# Tuning a minibinder against a bacterial phosphatase

The target is a low molecular weight phosphatase family protein from a Planctomycetales bacterium.

Target sequence: MPDCGPPTLLFLCTGNYYRSRFAEYLFNDRAPARGLTWRALSRALRISPRNIGPLSVHAREELQRLGIEIEDPPRPPIPAREQDFSSSARIIAMKEAEHRAMIEAEFPDWVERVQYWHIDDLDCAEPHEALPRLQRHVDALLEQLAGETAN

Starting binder sequence: MKIVEIESKEFVENGFEYFFFRVKTEDGKEFDVWGFPYEDENGEEKSLAKIYDKELNEALVEPSPDIDVNLPPEERAEKYEELIYKVIESR

Structure prediction before any mutation:
Amino acid sequence: MPDCGPPTLLFLCTGNYYRSRFAEYLFNDRAPARGLTWRALSRALRISPRNIGPLSVHAREELQRLGIEIEDPPRPPIPAREQDFSSSARIIAMKEAEHRAMIEAEFPDWVERVQYWHIDDLDCAEPHEALPRLQRHVDALLEQLAGETAN
Amino acid sequence: MKIVEIESKEFVENGFEYFFFRVKTEDGKEFDVWGFPYEDENGEEKSLAKIYDKELNEALVEPSPDIDVNLPPEERAEKYEELIYKVIESR
């Protein structure tokens, strides 16, 4: 009996400031149109004390361009906890090269239960390259989940 | 510049205590201030304060002053307000 509420999708990146936040907003904006009851959450594997404000200007600007509403103020980054993993039906980390080792160190029981993408942070890619790629991954995920629900 | 209004909010999210202040100065500028838990490179838990000018996308304070994370929320809020006045009214 599905009494637990809608299934939760967990997005992870290092700071929960840029990549995982963009993915969360985009997924939640697009899921209803696909008939999905899934809800996305996102969390940080390591919060940076150097972030300016609660949400990357790059994520804010692209979400605004896409017409996606952002609350005022946006919530701050939130650290991941064991409960975030255990309560989620699907767990996705933005970049395997960065995040596998972090998850293995802090949440070892989950490292093999995470799906890994390959979305570069600002150190390796500009937002105009990374965000369209991330959007394609999110859109493909939405299509996958919609196909699963129809079965 | 003189502060004419401070709005404040305290909340718990995912088990973490957060403090938020929105500060308005007499010249019409607004600043957002976030207080949240942070673990430094030595593994010590700190209470981090960020004073943020969202029009300029700039942080006004780095790093947070010493705020004892074990203080009651009311006392921590007082420490954040002291920092807010010190930083913003000194401009």
């Amino acid at each position: 009996m599905p009494d637990c509420g809608p299934p939760t999708l967990l997005f992870l990146c290092t700071g929960n400031y840029y990549r995982s936040r963009f993915a969360e907003y985009l997924f939640n904006d697009r899921a209803p149109a696909r008939g999905l009851t899934w809800r996305a959450l996102s969390r940080a594997l390591r919060i940076s004390p150097r972030n300016i404000g609660p949400l990357s200007v790059h994520a804010r600007e692209e979400l605004q361009r896409l017409g996606i509403e952002i609350e005022d103020p946006p919530r701050p980054p939130i650290p991941a906890r064991e409960q975030d993993f255990s309560s989620s039906a699907r767990i996705i980390a933005m970049k395997e090269a960065e995040h596998r080792a972090m998850i293995e160190a802090e949440f070892p029981d989950w490292v093999e239960r995470v799906q890994y993408w390959h979305i570069d942070d600002l150190d390796c890619a500009e937002p105009h390259e990374a965000l369209p790629r991330l959007q394609r991954h999110v859109d493909a995920l939405l299509e996958q989940l919609a196909g699963e629900t129809a079965n | 510049m003189k502060i004419v209004e401070i709005e404040s909010k305290e909340f718990v999210e995912n088990g973490f205590e957060y403090f938020f202040f929105r500060v308005k100065t007499e010249d019409g500028k607004e600043f957002d201030v976030w207080g949240f838990p942070y673990e430094d490179e030595n593994g010590e838990e700190k209470s981090l304060a960020k004073i943020y000018d969202k029009e300029l996308n700039e942080a006004l304070v780095e790093p947070s002053p010493d705020i004892d994370v074990n203080l009651p929320p009311e006392e921590r809020a007082e420490k954040y307000e002291e920092l807010i006045y010190k930083v913003i009214e000194s401009r």

All structures and binding effects described here are computed predictions, not laboratory measurements.

## The binder's first helix and fourth strand

Q: Binder Asn57, in the first helix, only grazes target Ile52, Val57 and Arg60. What does Asn57His do?

A: Predicted binding is stronger, and this design becomes the baseline. His57 rests against target Ile52 and Val57 and hydrogen bonds to the Ile52 backbone. The larger ring probably bridges a gap that asparagine leaves open.

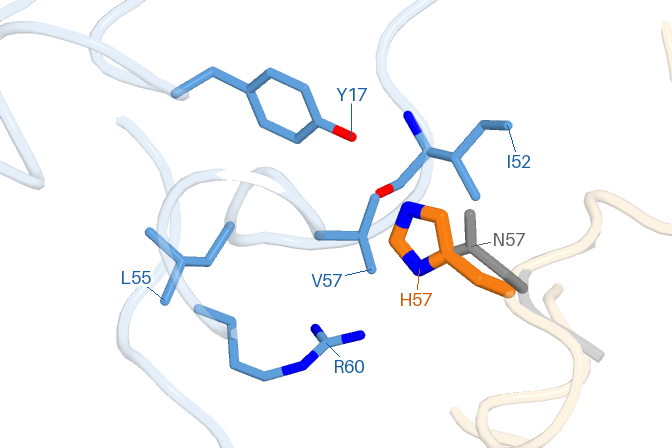
Asn57His, with the old side chain in gray, the new one in orange, and target residues including Ile52, Val57 and Arg60 in blue. These views use one predicted model apiece and draw its polar contacts as dashes; only those that persist from model to model count as bonds in the text.

Q: On the fourth strand, binder Lys50 hydrogen bonds to the backbone of target Pro49. How does Lys50Arg compare?

A: The score is essentially unchanged, so lysine stays. Arginine bonds to the backbone of target Arg50 and Asn51 instead, apparently an even trade.

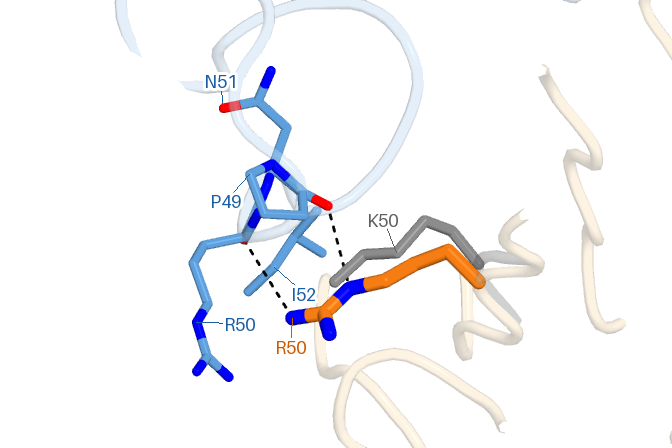
Lys50Arg beside target Pro49, Arg50, Asn51 and Ile52.

## The loop at binder position 14

Q: Binder Asn14 touches target Ile78 and hydrogen bonds to target Asp84, the Pro79 backbone and, through its own backbone, Arg81. What happens with Asn14Asp?

A: Predicted binding is much weaker. Aspartate forms a salt bridge with target Arg81 but gives up the old hydrogen bonds. Its side chain cannot donate a hydrogen as an amide does, which seems to matter in this binding orientation.

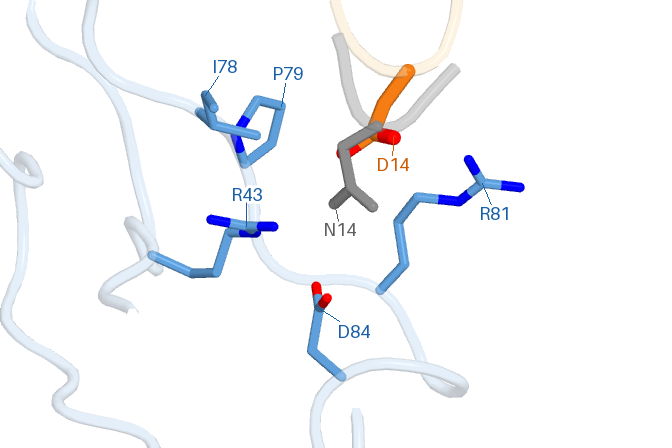
Asn14Asp among target Arg43, Ile78, Pro79, Arg81 and Asp84.

Q: On the first strand, binder Phe11 touches target Pro76, and binder Glu13 touches target Ile78. What if Phe11Tyr and Glu13Ser are combined with Asn14Tyr in the hydrogen-bonded loop?

A: The combination is far inferior by the score. Tyr14 reaches target Arg81, Gln83 and Asp84, but the other new residues make little contact, and the binder moves, breaking its Lys54 salt bridge to target Asp72. No single mutation can be blamed.

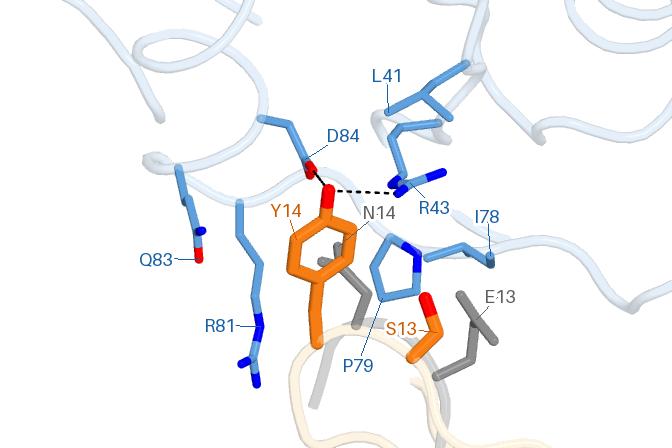
Asn14Tyr and Glu13Ser near target Arg43, Ile78, Arg81, Gln83 and Asp84.

Q: Binder Glu13 lies against target Ile78. What does Glu13Tyr do alone?

A: Predicted binding holds level, and the baseline stands. Tyrosine covers target Arg75, Pro76 and Ile78, but the wider contact brings no evident gain.

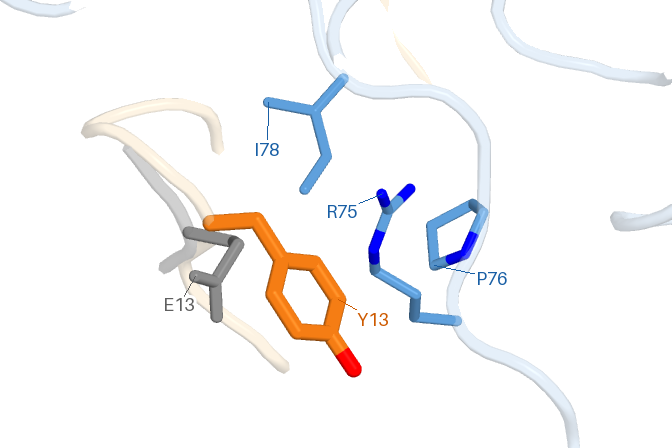
Glu13Tyr beside target Arg75, Pro76 and Ile78.

Q: Near the hydrogen bonds of binder Asn14, second-strand Phe16 rests on target Pro79 and Arg81. Binder Glu39, on the third strand, skims target Arg46. How do Asn14Gln, Phe16Ile and Glu39Arg fare together?

A: They leave predicted binding much weaker. The binder is displaced, with Gln14 making only faint contact, Ile16 keeping just target Pro79, and Arg39 finding no lasting partner. Losing the loop's hydrogen bonds may contribute, though this trial cannot separate the mutations.

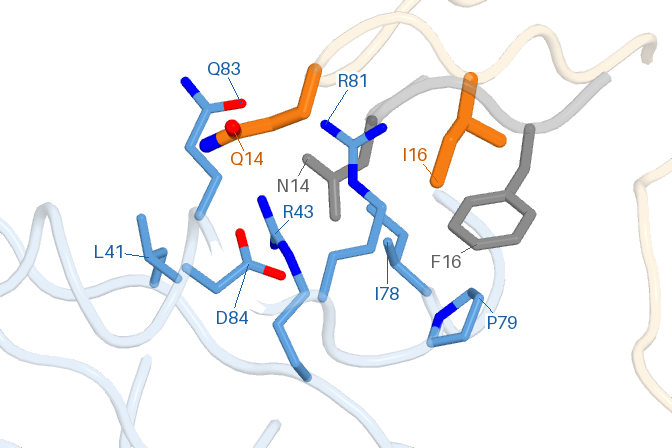
Asn14Gln and Phe16Ile near target Arg43, Pro79, Arg81 and Asp84.

Q: Binder Asn14 makes polar contacts with target Pro79, Arg81 and Asp84. What about the similarly sized Asn14Leu?

A: By the score, it is far inferior. Leucine merely brushes target Arg43, and the loop's hydrogen bonds disappear. A nonpolar side chain probably suits this charged patch poorly.

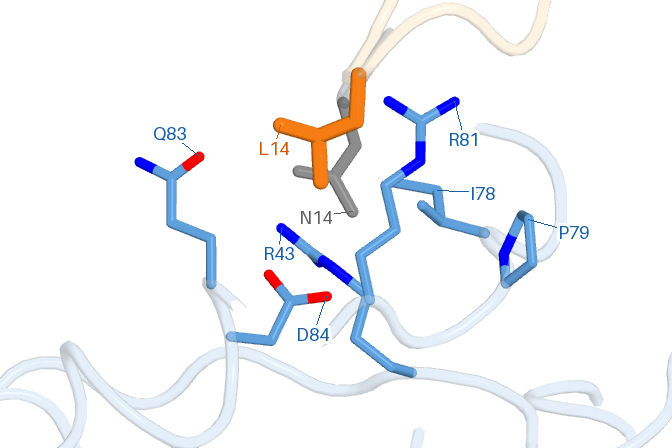
Asn14Leu among target Arg43, Pro79, Arg81 and Asp84.

## The face of the binder's sheet

Q: Binder Lys50 still donates a hydrogen bond to the target's Pro49 backbone. What follows from Lys50Ile?

A: Predicted binding is weaker. Isoleucine cannot make that bond and hardly reaches target Gly53, so in this orientation it seems to offer little in exchange.

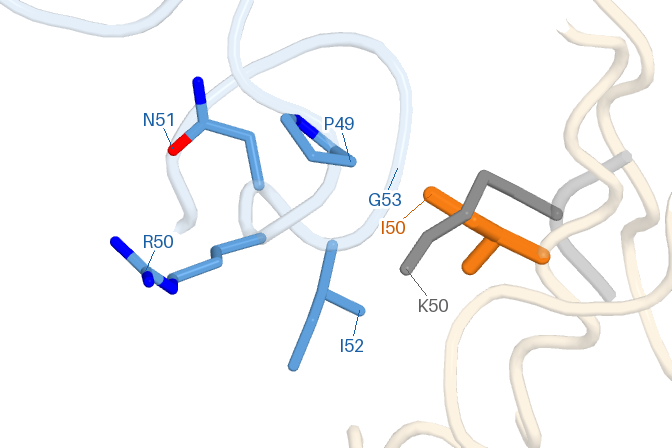
Lys50Ile beside the target stretch from Pro49 to Gly53.

Q: Binder Tyr38, on the third strand, leans on target Pro49. How does Tyr38Ile perform?

A: This mutant is inferior by the score. Isoleucine loses the proline and only grazes target Ile47. Aromatic rings often stack well against proline, which may explain the preference for tyrosine.

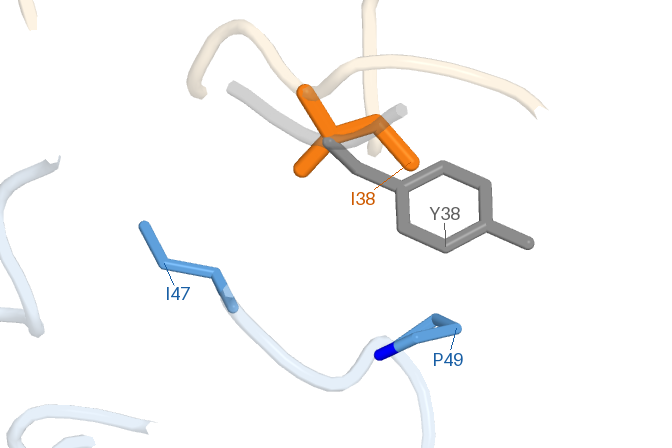
Tyr38Ile with target Ile47 and Pro49.

Q: Binder Glu39 has only marginal contact with target Arg46. Does Glu39Val make a difference?

A: Predicted binding is about the same, and the mutation is not kept. Valine makes no consistent contact, suggesting that this position contributes little.

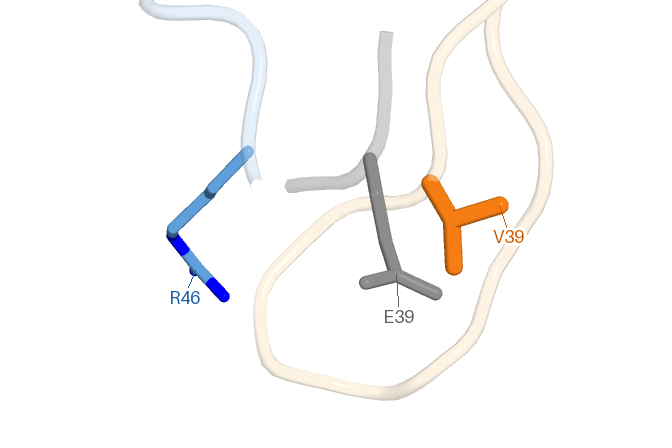
Glu39Val near target Arg46.

Q: Binder Phe16 spans target Pro79 and Arg81. What is the effect of Phe16Leu?

A: The result is weaker predicted binding. Leucine keeps target Pro79 but loses Arg81, probably because it covers less surface than the ring. The baseline still carries only Asn57His.

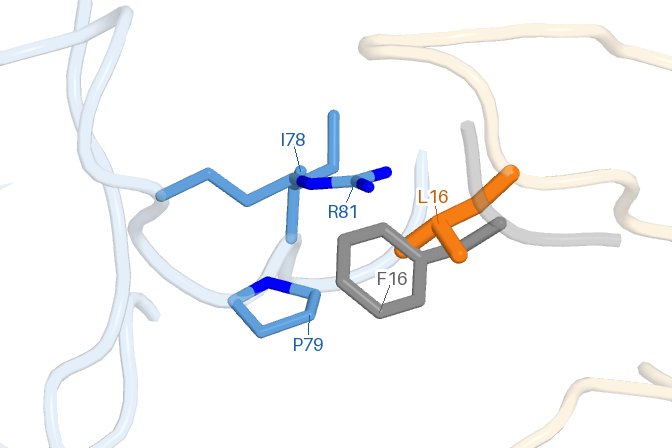
Phe16Leu beside target Ile78, Pro79 and Arg81.

## The two flanks of the interface

Q: On one flank, binder Asn14 bonds to target Pro79, Arg81 and Asp84. On the other, binder loop residue Tyr52 covers target Ile52, Gly53 and Pro54, and binder helix residue Lys54 pairs with target Asp72. What do Asn14Asp, Tyr52Ser and Lys54Ala do together?

A: The trio is superior by the score and becomes the baseline. The binder settles into a new orientation, where its Asp14 and Glu13 form salt bridges with target Arg43 and Arg75, respectively. Binder Ser52 and Ala54 lightly touch target Ile52.

Asn14Asp alone is strongly disfavored, so context matters. Perhaps the smaller side chains let the binder move to where aspartate is useful, but their separate roles are untested.

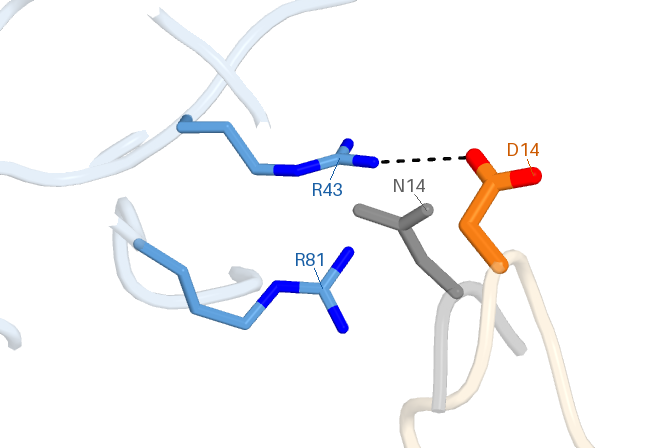
Asn14Asp near target Arg43 and Arg81, with the old binder superimposed on the new orientation.

## The strands facing the target's proline-rich loops

Q: Binder Glu13 now touches target Ile78 and forms a salt bridge with Arg75. What does Glu13Tyr do here?

A: Predicted binding becomes much weaker. Tyrosine touches both target residues but cannot keep the charge pairing. That loss may contribute, although the contacts alone do not account for so large a drop.

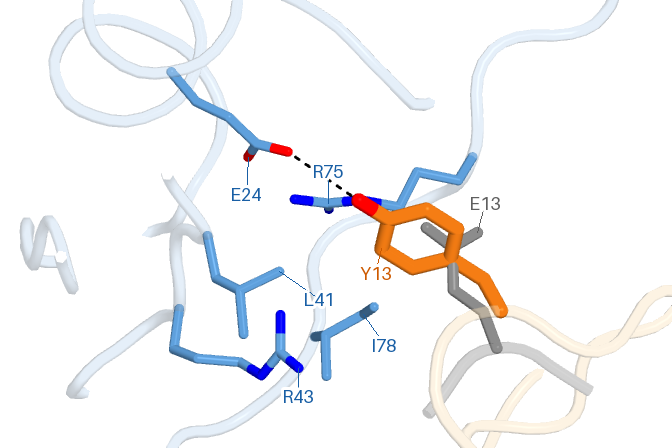
Glu13Tyr among target Arg43, Arg75 and Ile78.

Q: Binder Phe16 now sits on target Ile78 and Pro79. How does Phe16Ile fare alone?

A: It is far inferior by the score. Isoleucine retains only target Pro79, while target Arg75 loses its salt bridge to binder Glu13 and its contact with binder Tyr18. As with leucine, a smaller side chain seems unable to replace the ring.

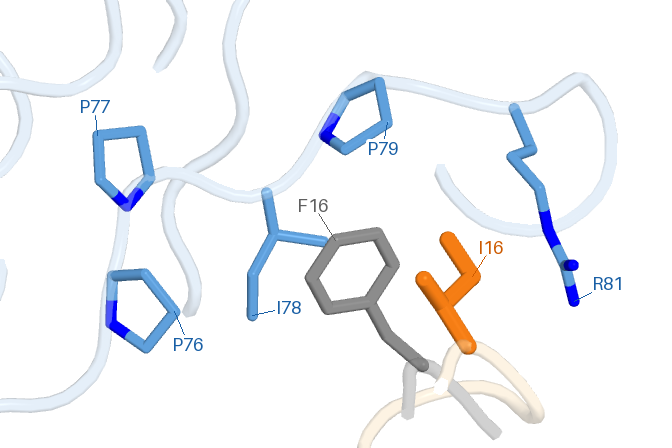
Phe16Ile beside target Ile78, Pro79 and Arg81.

Q: Binder Leu48, on the fourth strand, touches target Pro49. What comes of Leu48Phe?

A: Much weaker predicted binding follows. Phenylalanine still meets the proline, but binder Trp34 loses its hold on target Pro74, and binder Asp14 ends up near the similarly charged target Asp84. The added bulk may disturb how the sheet sits.

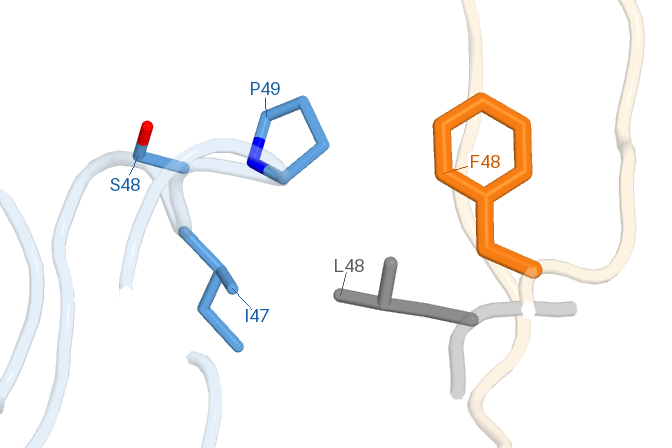
Leu48Phe with target Ile47, Ser48 and Pro49.

Q: Binder Lys50 now bonds to the backbone of target Ser48 and Asn51 and touches target Gly53 and Pro77. What does Lys50Ile do in this setting?

A: Predicted binding is stronger, and the mutation joins the baseline. Isoleucine nestles against target Pro54, a nonpolar partner it lacks in the earlier orientation. That contact plausibly outweighs the lost hydrogen bonds.

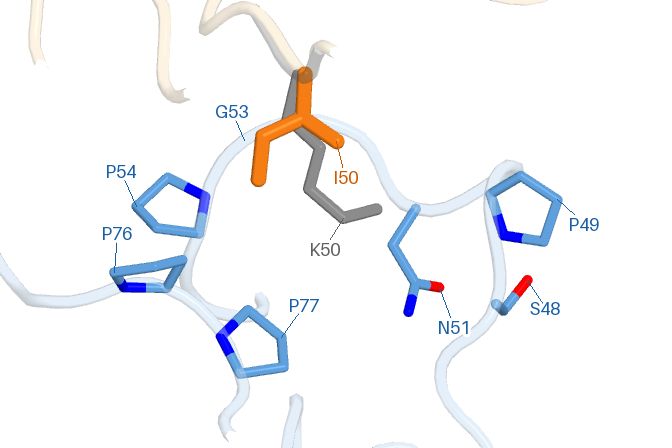
Lys50Ile among target Ser48, Asn51, Gly53, Pro54 and Pro77.

Q: With Ile50 in the binder, its Glu13 still touches target Ile78 and pairs with target Arg75. How does Glu13Tyr compare on this baseline?

A: The two are roughly tied by the score, so glutamate stays. Tyrosine again touches both target residues without the salt bridge. The contacts do not explain why the same exchange is costly on the previous baseline and harmless here.

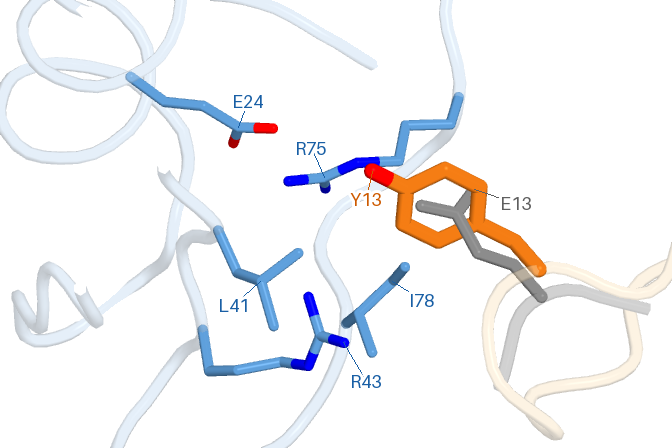
Glu13Tyr near target Arg43, Arg75 and Ile78.

## The whole interface

The best design carries Asn14Asp, Lys50Ile, Tyr52Ser, Lys54Ala and Asn57His. It is far superior to the starting binder by the score, and its interface is modelled with confidence.

Final binder sequence: MKIVEIESKEFVEDGFEYFFFRVKTEDGKEFDVWGFPYEDENGEEKSLAIISDAELHEALVEPSPDIDVNLPPEERAEKYEELIYKVIESR

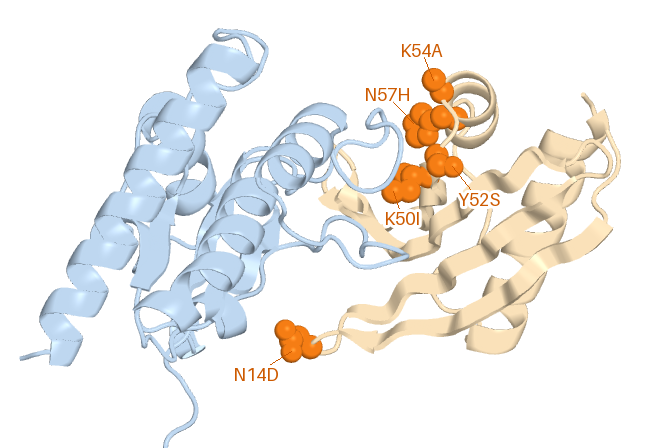
The final complex, with the target in pale blue, the binder in pale orange and the mutated side chains as orange spheres.

The predictions favor a sheet that lays aromatic and other nonpolar side chains across the target's proline-rich loops. Binder Phe11, Tyr18, Phe20, Trp34 and Phe36 cover the region around target Pro73 and Pro76, though none is tested alone. The direct evidence favors a ring at binder position 16, against target Ile78 and Pro79, and another at 38, against target Pro49. It also favors leucine at binder position 48 and histidine at 57, where one residue supplies both packing and hydrogen bonds to the target backbone.

Around this core, binder Glu13, Asp14 and Arg22 pair with target Arg75, Arg43 and Asp72, although tyrosine can replace Glu13 in the final design. Some preferences depend on orientation. The original one favors hydrogen bond donors, with asparagine at binder position 14 and lysine or arginine at 50. The later one, with small residues at binder positions 52 and 54, accommodates aspartate at 14 and favors isoleucine at 50.

The predictions argue against replacing the binder's rings at 16 or 38 with smaller aliphatic side chains, putting leucine at 14 or adding bulk at 48. They also caution against assuming that a mutation keeps its effect once the rest of the binder changes.